Designing a minibinder for a truncated hemoglobin

The starting design is an 85-residue minibinder that rests its beta strands and loops against a group 1 truncated hemoglobin from Hymenobacteraceae. All structures and binding effects described here are computed, and none has been measured.

Target sequence: MLKKYYSSCRLVAMLLLGATLSTSLTACGEQEKAPEPTLYERMGKVDGISKLVDNFMANVVAECASPNSVLLRSHTAFLADVSAGNDARRLAFRNNLIDQLGQISGGPLVYRGKNMVAAHIGMKITNAEFDAVAAELTKAMNTQQIKPADQEQLLGLLGAMRGDVVGK

Starting binder: MVVEVKLPDFPGKEVILRPHSDDPNVLRASLTDEDGDILAVGLAERESPNIFKAILTDLDGQEYEAIIDVSGDKPTVELKKIEKQ

In silico complex, binder last:
């Protein structure tokens, strides 16, 4: 009438000789298979990326207040939209940046705008101008206390776009 | 959640909903052309389990009401220009 379910489940517990099963088996390696967070996740997902974009855009506006800013030439249209209070154009620019950064960082966001060559054709962006944009993004990442290794990874991903942006 | 909905009366144009935050009840909404250029933007707010409503503003300030229904096999959108008094 009584069943010995426990006896049936003792398969191999005893085989390891019962001798030193008290010696902990190293299972730590198997738990290390937990999914690694993406750069997108480490940057705070859509909330973190949106904040980064807002800080970056504010930094560009502030830097372009200097008459000698390297960024002035390449951001004249953006600055005109901000100055005019054109919220739809500002938000469109913001959304494209969020989607671009969200995609390249390994997130679920999808950038649907023009590729980098087509988006910059005729602008004649220089290496100095590209570097100035990266510097404003770095400043925004520092304000947001993004870890140095994560900053380097994002800047590397953006740096891979340099050839599609510069000289077009 | 990413939702892409073609407009039946405007070939080549789509409404696209994308995450705004961790809150699934609010999405970034854009109207785009075939090249992916943004024509209008706004926030889509969930009105019921399968219905989002957005006010989209185009680049000239014209507003449109979009009602997005995700209940069927494919999402649908009704887009209506908002006339000012």
């Amino acid at each position: 009438m009584l069943k010995k379910y426990y006896s049936s489940c003792r398969l191999v517990a005893m085989l390891l000789l019962g001798a030193t099963l008290s010696t902990s088996l190293t299972a730590c390696g198997e738990q290390e298979k937990a999914p690694e967070p993406t750069l997108y996740e480490r940057m705070g997902k859509v909330d973190g990326i949106s904040k980064l974009v807002d800080n970056f855009m504010a930094n560009v506006v502030a830097e372009c207040a200097s008459p000698n800013s390297v960024l002035l030439r390449s951001h004249t249209a953006f600055l005109a939209d901000v100055s005019a209070g054109n919220d739809a154009r500002r938000l469109a620019f913001r959304n494209n940046l969020i989607d671009q950064l969200g995609q390249i960082s390994g997130g679920p966001l999808v950038y649907r705008g023009k590729n980098m060559v087509a988006a910059h054709i005729g602008m004649k962006i220089t290496n100095a101008e590209f570097d100035a944009v990266a510097a404003e993004l770095t400043k925004a990442m520092n304000t947001q206390q993004i870890k140095p290794a994560d900053q380097e990874q994002l800047l590397g991903l953006l740096g891979a776009m340099r050839g599609d942006v510069v000289g077009k | 959640m990413v939702v892409e909905v073609k407009l039946p009366d405007f070939p080549g144009k789509e409404v696209i909903l994308r995450p705004h935050s961790d809150d699934p009840n609010v999405l970034r909404a854009s109207l785009t052309d075939e090249d992916g250029d943004i024509l209008a933007v706004g926030l889509a707010e969930r009105e019921s389990p399968n219905i989002f409503k957005a006010i989209l503003t185009d680049l000239d300030g014209q507003e449109y009401e979009a009602i997005i229904d995700v209940s069927g096999d494919k999402p649908t959108v009704e887009l209506k220009k908002i006339e000012k008094q």

The binder's I38, V41 and L59 cover a helical stretch of the target around A88, L91 and A92, while binder P19 sits against target V46 and L109. Salt bridges join binder R18 and R28 to target D99, binder E4 to target R112, and binder D37 to target K114. Like charges also meet, with binder D22 near target D47 and binder R18 near target R112.

Each design mutates the current lead, meaning the best binder so far, and is compared with it. Mutated positions always belong to the binder.

1. Q: I only have budget for variants predicted to improve binding. Does G to Q at position 36, with D to V at position 58, qualify? A: It doesn't; predicted binding falls sharply. In its loop, G36 only grazes target R112 and G113, whereas Q36 leans on R112 and hydrogen bonds to it. Strand position 58 skims target A88 either way. The contacts don't explain the loss, though the loop may need glycine's flexibility.

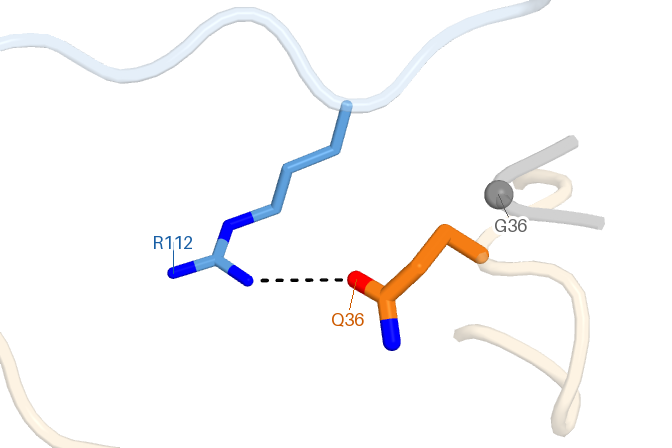
G to Q at position 36 beside target R112, with the old side chain in gray, the new one in orange and target residues in blue. Each close-up shows one of several predicted models, with close polar atoms joined by dashes; a bond that most other predictions lack is treated as absent in the text.

2. Q: What verdict would you give I to T at position 38, with V to T at position 41? A: Unfavourable; modelled binding goes far down. T38 still meets target A92, but T41 loses valine's snug fit against target A88, L91 and A92. Binder R18 also loses its hydrogen bond to the backbone of target V110. Polar hydroxyls probably suit this greasy patch poorly, although neither mutation is tested alone.

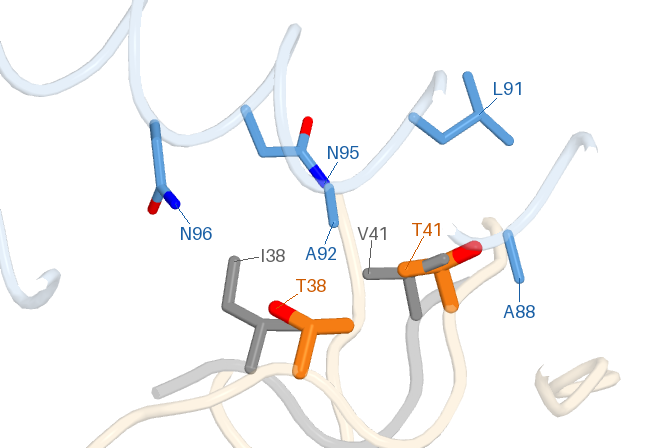
I to T at position 38 and V to T at position 41, with target A88, L91 and A92.

3. Q: So if I introduce E to K at position 4 and D to K at position 22, does predicted binding go down? A: Yes, steeply, and the binder has no reliable placement. Lysine at loop position 22 might complement target D47, but target K45 is also nearby. On the first strand, K4 gives up the salt bridge to target R112 and could repel it.

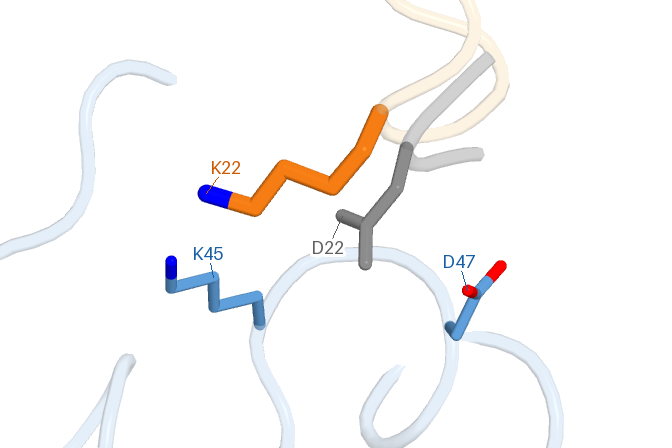
D to K at position 22, overlaid on the lead's pose near target K45 and D47.

4. Q: What happens to affinity when S to F at position 21 is introduced? A: Predicted affinity plunges. The small loop serine just brushes target V46 and D47, and with phenylalanine the binder finds no convincing fit. The ring may be too bulky for this spot.

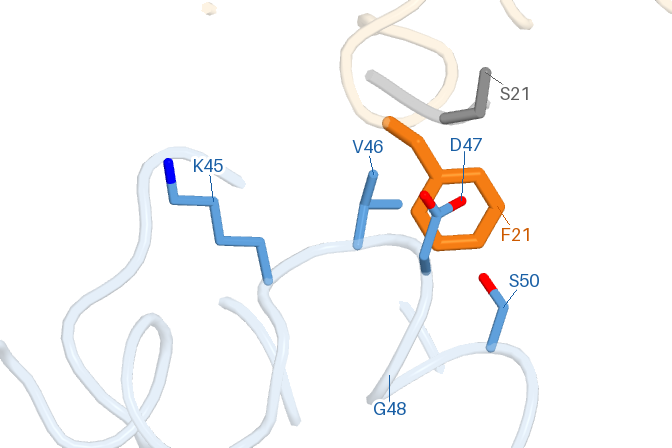
S to F at position 21, overlaid on the lead's pose near target V46, D47 and S50.

5. Q: What is the expected binding outcome of E to R at position 4, with I to Y at position 38? A: Probably diminished binding. Y38 reaches beyond target A92 to N95 and N96, but R4 trades the salt bridge with target R112 for a meeting of two positive charges. Binder R18 loses its bond to the target V110 backbone too. Repulsion is a plausible cause, though the tyrosine may contribute.

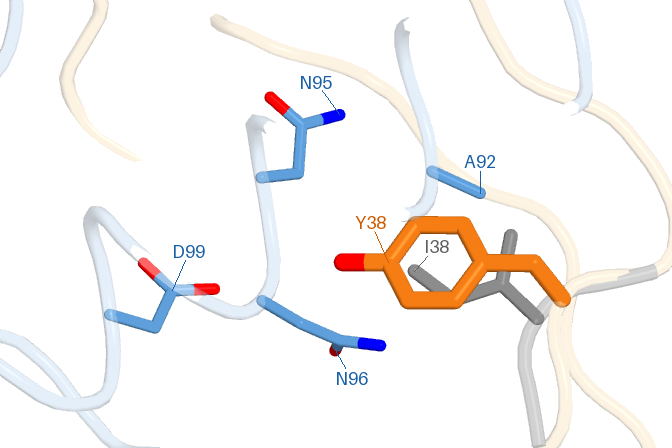
I to Y at position 38, with target A92, N95 and N96.

6. Q: On a budget that covers only predicted gains, does L to W at position 59 qualify? A: It doesn't; computed binding goes down. Like leucine, the tryptophan in this loop rests on target A88 and R89 and keeps a backbone hydrogen bond to target N86. The larger ring finds no new partners, and the contacts leave the decline unexplained.

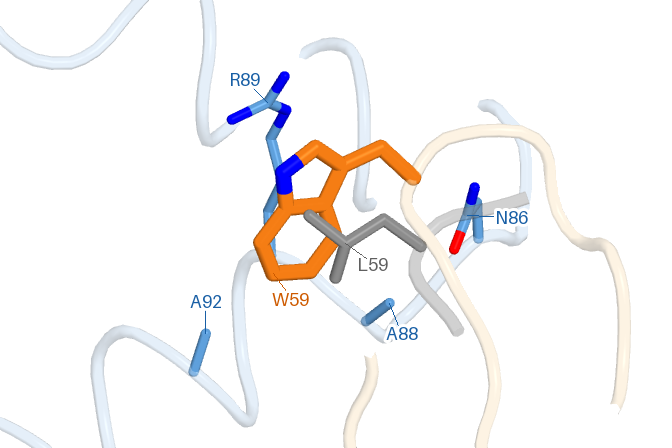
L to W at position 59, with target N86, A88 and R89.

7. Q: What is your verdict on E to R at position 4, with D to E at position 58? A: Strongly unfavourable for predicted binding, with no dependable docked arrangement. R4 again removes the acidic partner of target R112, while E58 lengthens a side chain that hardly reached target A88. Design 5 stays docked with R4, so that charge reversal may not be the whole story.

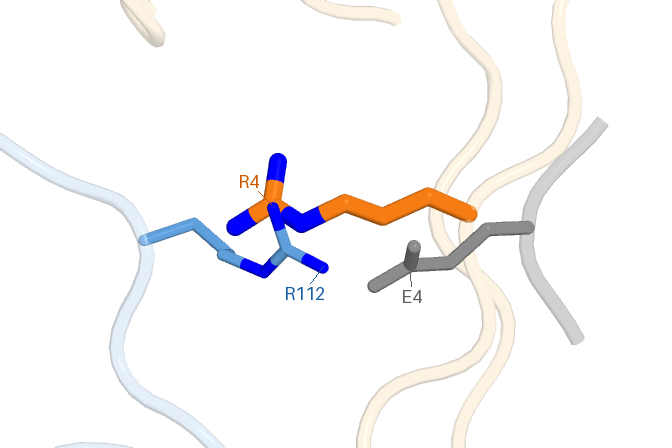
E to R at position 4, overlaid on the lead's pose near target R112.

8. Q: So if I introduce D to E at position 22, does predicted binding go down? A: No, it goes up. D22 sits close to the like charge of target D47, while E22 makes only glancing contact with target K45, V46 and D47. Binder T57 also settles against target A88. The extra methylene may let the loop sit more comfortably without changing its charge. This design becomes the current lead.

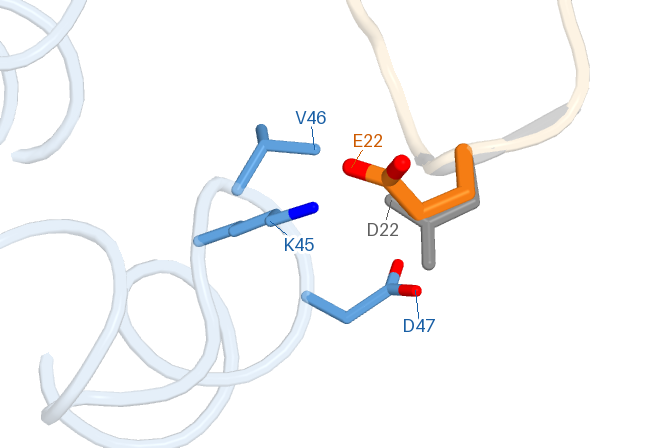
D to E at position 22 near target K45, V46 and D47, with the old binder laid onto the new pose.

9. Q: What happens to affinity with R to N at position 18 and T to Y at position 32? A: Predicted affinity rises. On the second strand, N18 replaces arginine's salt bridge to target D99 with a hydrogen bond, keeps the bond to the target V110 backbone and rests on target L109. On the third strand, T32 has no consistent partner, but Y32 lies against target R112 and G113 and hydrogen bonds to target N96. Binder S30 gains a bond to target N95, and binder I38 reaches target N96, although binder R28 now nears the like charge of target R94. A ring tipped with a hydroxyl plausibly suits this polar surface, but the credit belongs to the pair. Both mutations join E22 in the current lead.

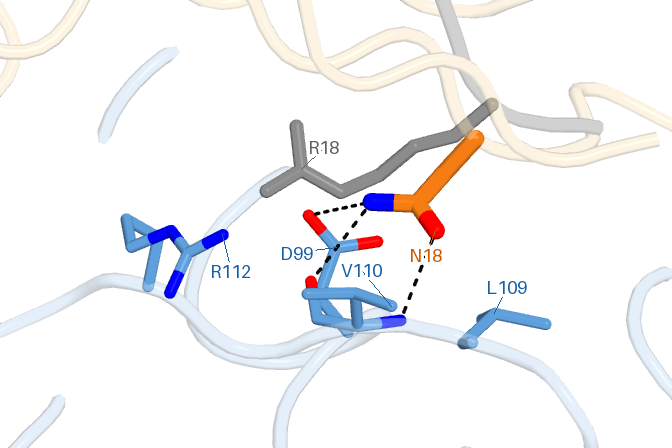
R to N at position 18, with target D99, L109, V110 and R112.

10. Q: What is the expected binding outcome of N to D at position 18, with Y to K at position 32? A: Probably much weaker binding, and the binder's placement becomes uncertain. Aspartate would face the negative target D99 without asparagine's hydrogen bond donor. Lysine would put a positive charge where the ring lay against target R112. Either mismatch could be responsible.

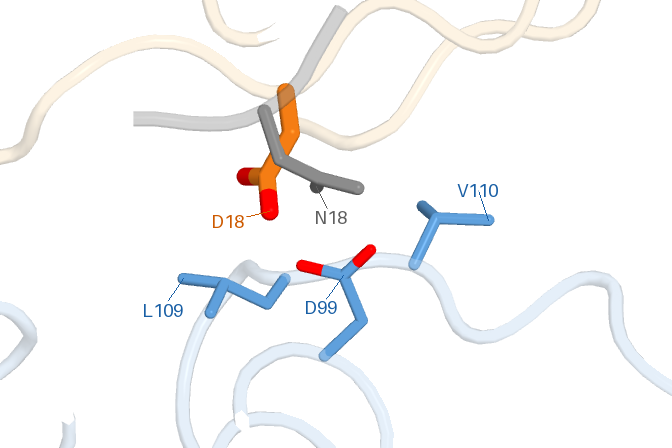
N to D at position 18, overlaid on the lead's pose near target D99, L109 and V110.

11. Q: I can only pay for predicted improvements. Does E to L at position 22, with Y to L at position 32, qualify? A: It doesn't; modelled binding drops heavily and no trustworthy complex emerges. In the current lead, E22 rests on target K45 and is again near target D47, and leucine removes its charge. L32 has neither tyrosine's flat ring nor its hydroxyl for target N96. This design alone cannot separate the two effects.

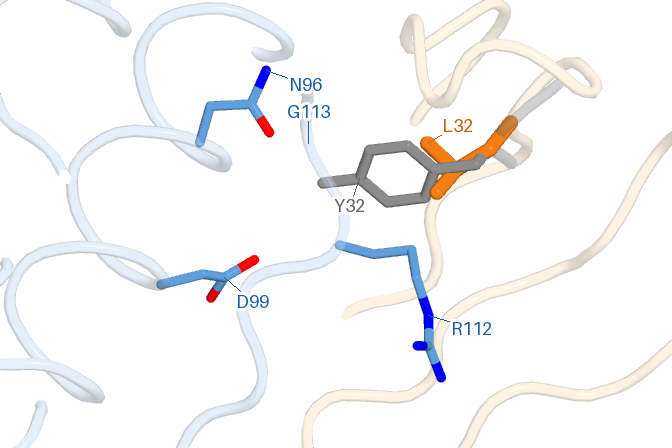
Y to L at position 32, overlaid on the lead's pose near target N96, R112 and G113.

12. Q: What verdict would you give E to D at position 4? A: Neutral; predicted binding is flat. In the current lead, E4 no longer pairs with target R112 and only skims target V110. The shorter D4 has no lasting contact, but there seems to be little left to lose. The lead keeps E4.

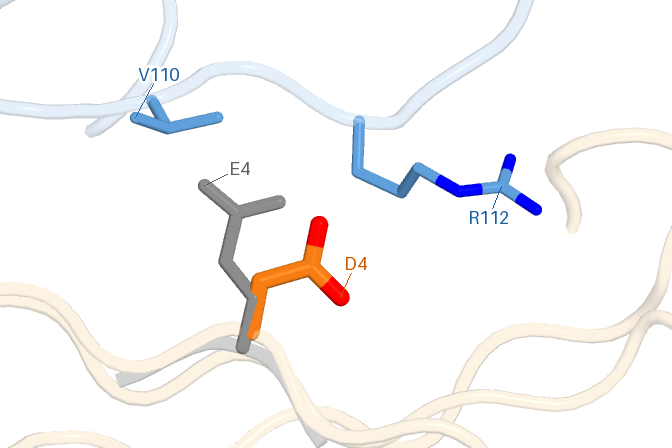
E to D at position 4, with target V110 and R112.

13. Q: So if I introduce D to L at position 35, does predicted binding go down? A: No, it holds about steady. Both side chains make only faint contact with target K114. This loop position is probably too peripheral for charge or greasiness to matter, and D35 stays.

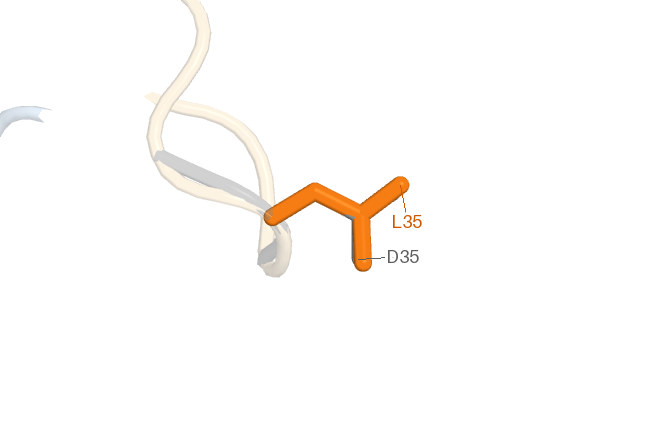
D to L at position 35, with no target residue close enough to be drawn.

14. Q: What happens to affinity with E to L at position 22 alone? A: Predicted affinity holds steady, so the lead keeps E22. Leucine maintains contact with target K45 and swaps the like-charge encounter with target D47 for packing and a backbone hydrogen bond. The acid appears dispensable, which suggests that design 11 suffers mainly from losing Y32.

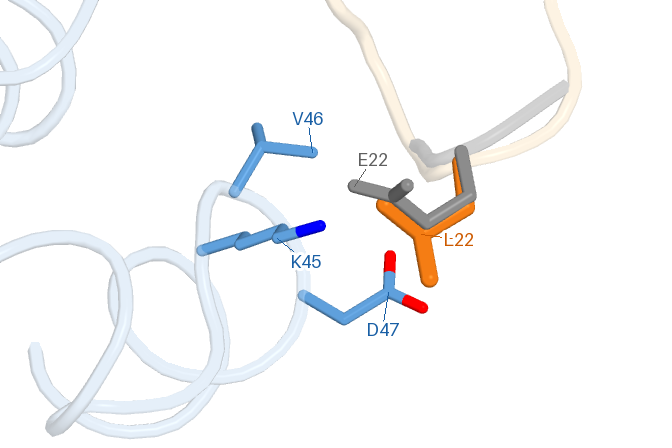
E to L at position 22, with target K45, V46 and D47.

15. Q: What is the expected binding outcome of S to N at position 21? A: Probably unchanged binding. Asparagine brushes target V46 and D47 just as serine does. Alongside the phenylalanine in design 4, this suggests room for a modest polar side chain but perhaps not a large ring. S21 stays.

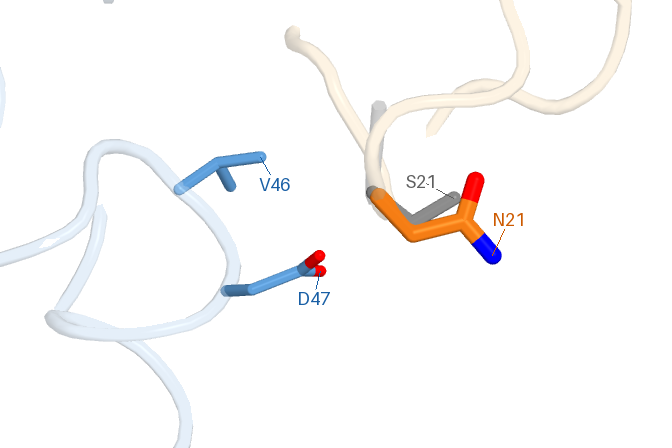
S to N at position 21, with target V46 and D47.

16. Q: With a budget for predicted gains only, does D to E at position 37, with D to N at position 58, qualify? A: It doesn't; computed binding is flat. E37 preserves the loop's salt bridge to target K114 and adds some packing against it, while N58 remains at the fringe of target A88. With the charge pair intact, little seems to change, and neither mutation is kept.

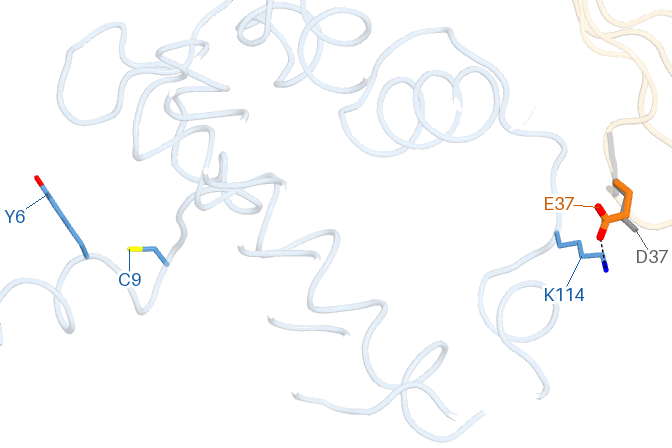
D to E at position 37, with target Y6, C9 and K114.

17. Q: What is your verdict on E to Q at position 4, with R to Y at position 28? A: Neutral; predicted binding hardly moves. Q4 skims target V110 as before. On the third strand, Y28 rests on target L91, giving up arginine's salt bridge to D99 and contacts with N95 and I98, but also its like-charge neighbour R94. Binder H20 picks up target S50, N95 and I98, while binder P19 and I38 let go of target V46 and N96, respectively. Gains and losses may cancel, and the lead is unchanged.

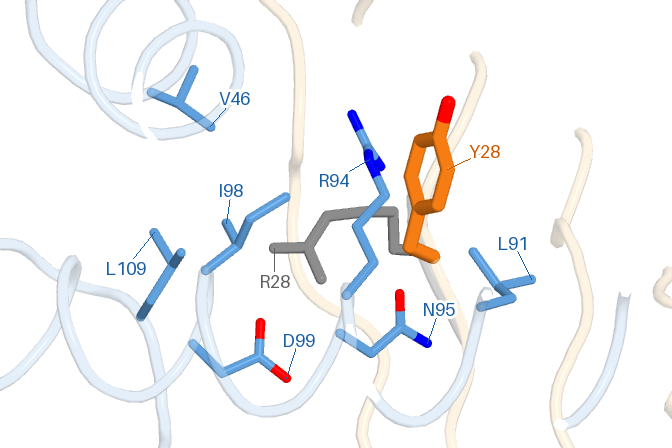
R to Y at position 28, with target L91, R94, N95, I98 and D99.

18. Q: So if I introduce E to M at position 22, does predicted binding go down? A: No, it stays about level, and the lead keeps E22. Much like leucine, methionine lies against target K45 and forms a backbone hydrogen bond to target D47. Side chains longer than aspartate seem acceptable here whether acidic or nonpolar.

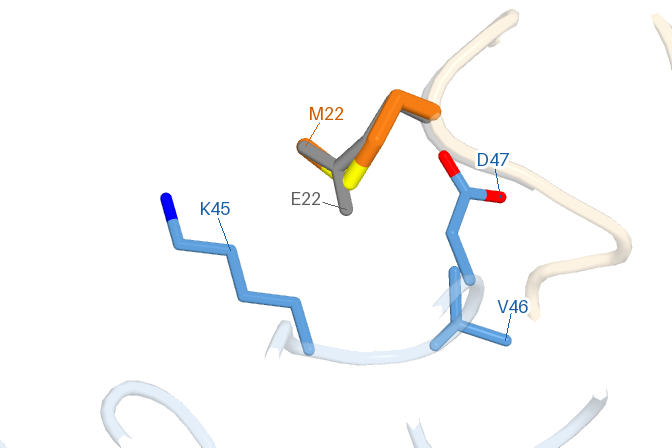
E to M at position 22, with target K45, V46 and D47.

The best design overall is design 9, which is predicted to bind far better than the start and has a confidently modelled interface. It carries D to E at position 22, R to N at position 18 and T to Y at position 32.

Final binder: MVVEVKLPDFPGKEVILNPHSEDPNVLRASLYDEDGDILAVGLAERESPNIFKAILTDLDGQEYEAIIDVSGDKPTVELKKIEKQ

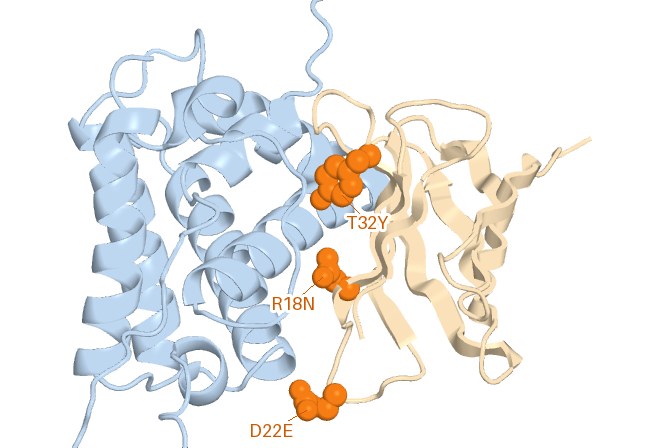
The whole final complex, with the target in pale blue, the binder in pale orange and side chains that differ from the start as orange spheres.

So what does this target want? The predictions favor aliphatic side chains over target A88, L91 and A92, supplied by binder I38, V41 and L59. Beside that patch, they favor the pairing of a neutral hydrogen bond donor at position 18, serving target D99 and the V110 backbone, with tyrosine at position 32, spanning target N96, R112 and G113. Binder P19, R28 and S30 complete this surface, although R28 appears replaceable by tyrosine.

At the edges, the modelled interface pairs acids with the target's positive charges: binder E14 with R112, and aspartate or glutamate at position 37 with K114. Position 22 does better in the predictions with glutamate than aspartate, and leucine or methionine serves about as well in the final design.

The predictions argue against bulky rings at positions 21 and 59. They also disfavor designs with threonines at 38 and 41, a positive charge at 4, an acid at 18, glutamine at 36, or lysine or leucine at 32, though each of those warnings comes from mutations made in pairs.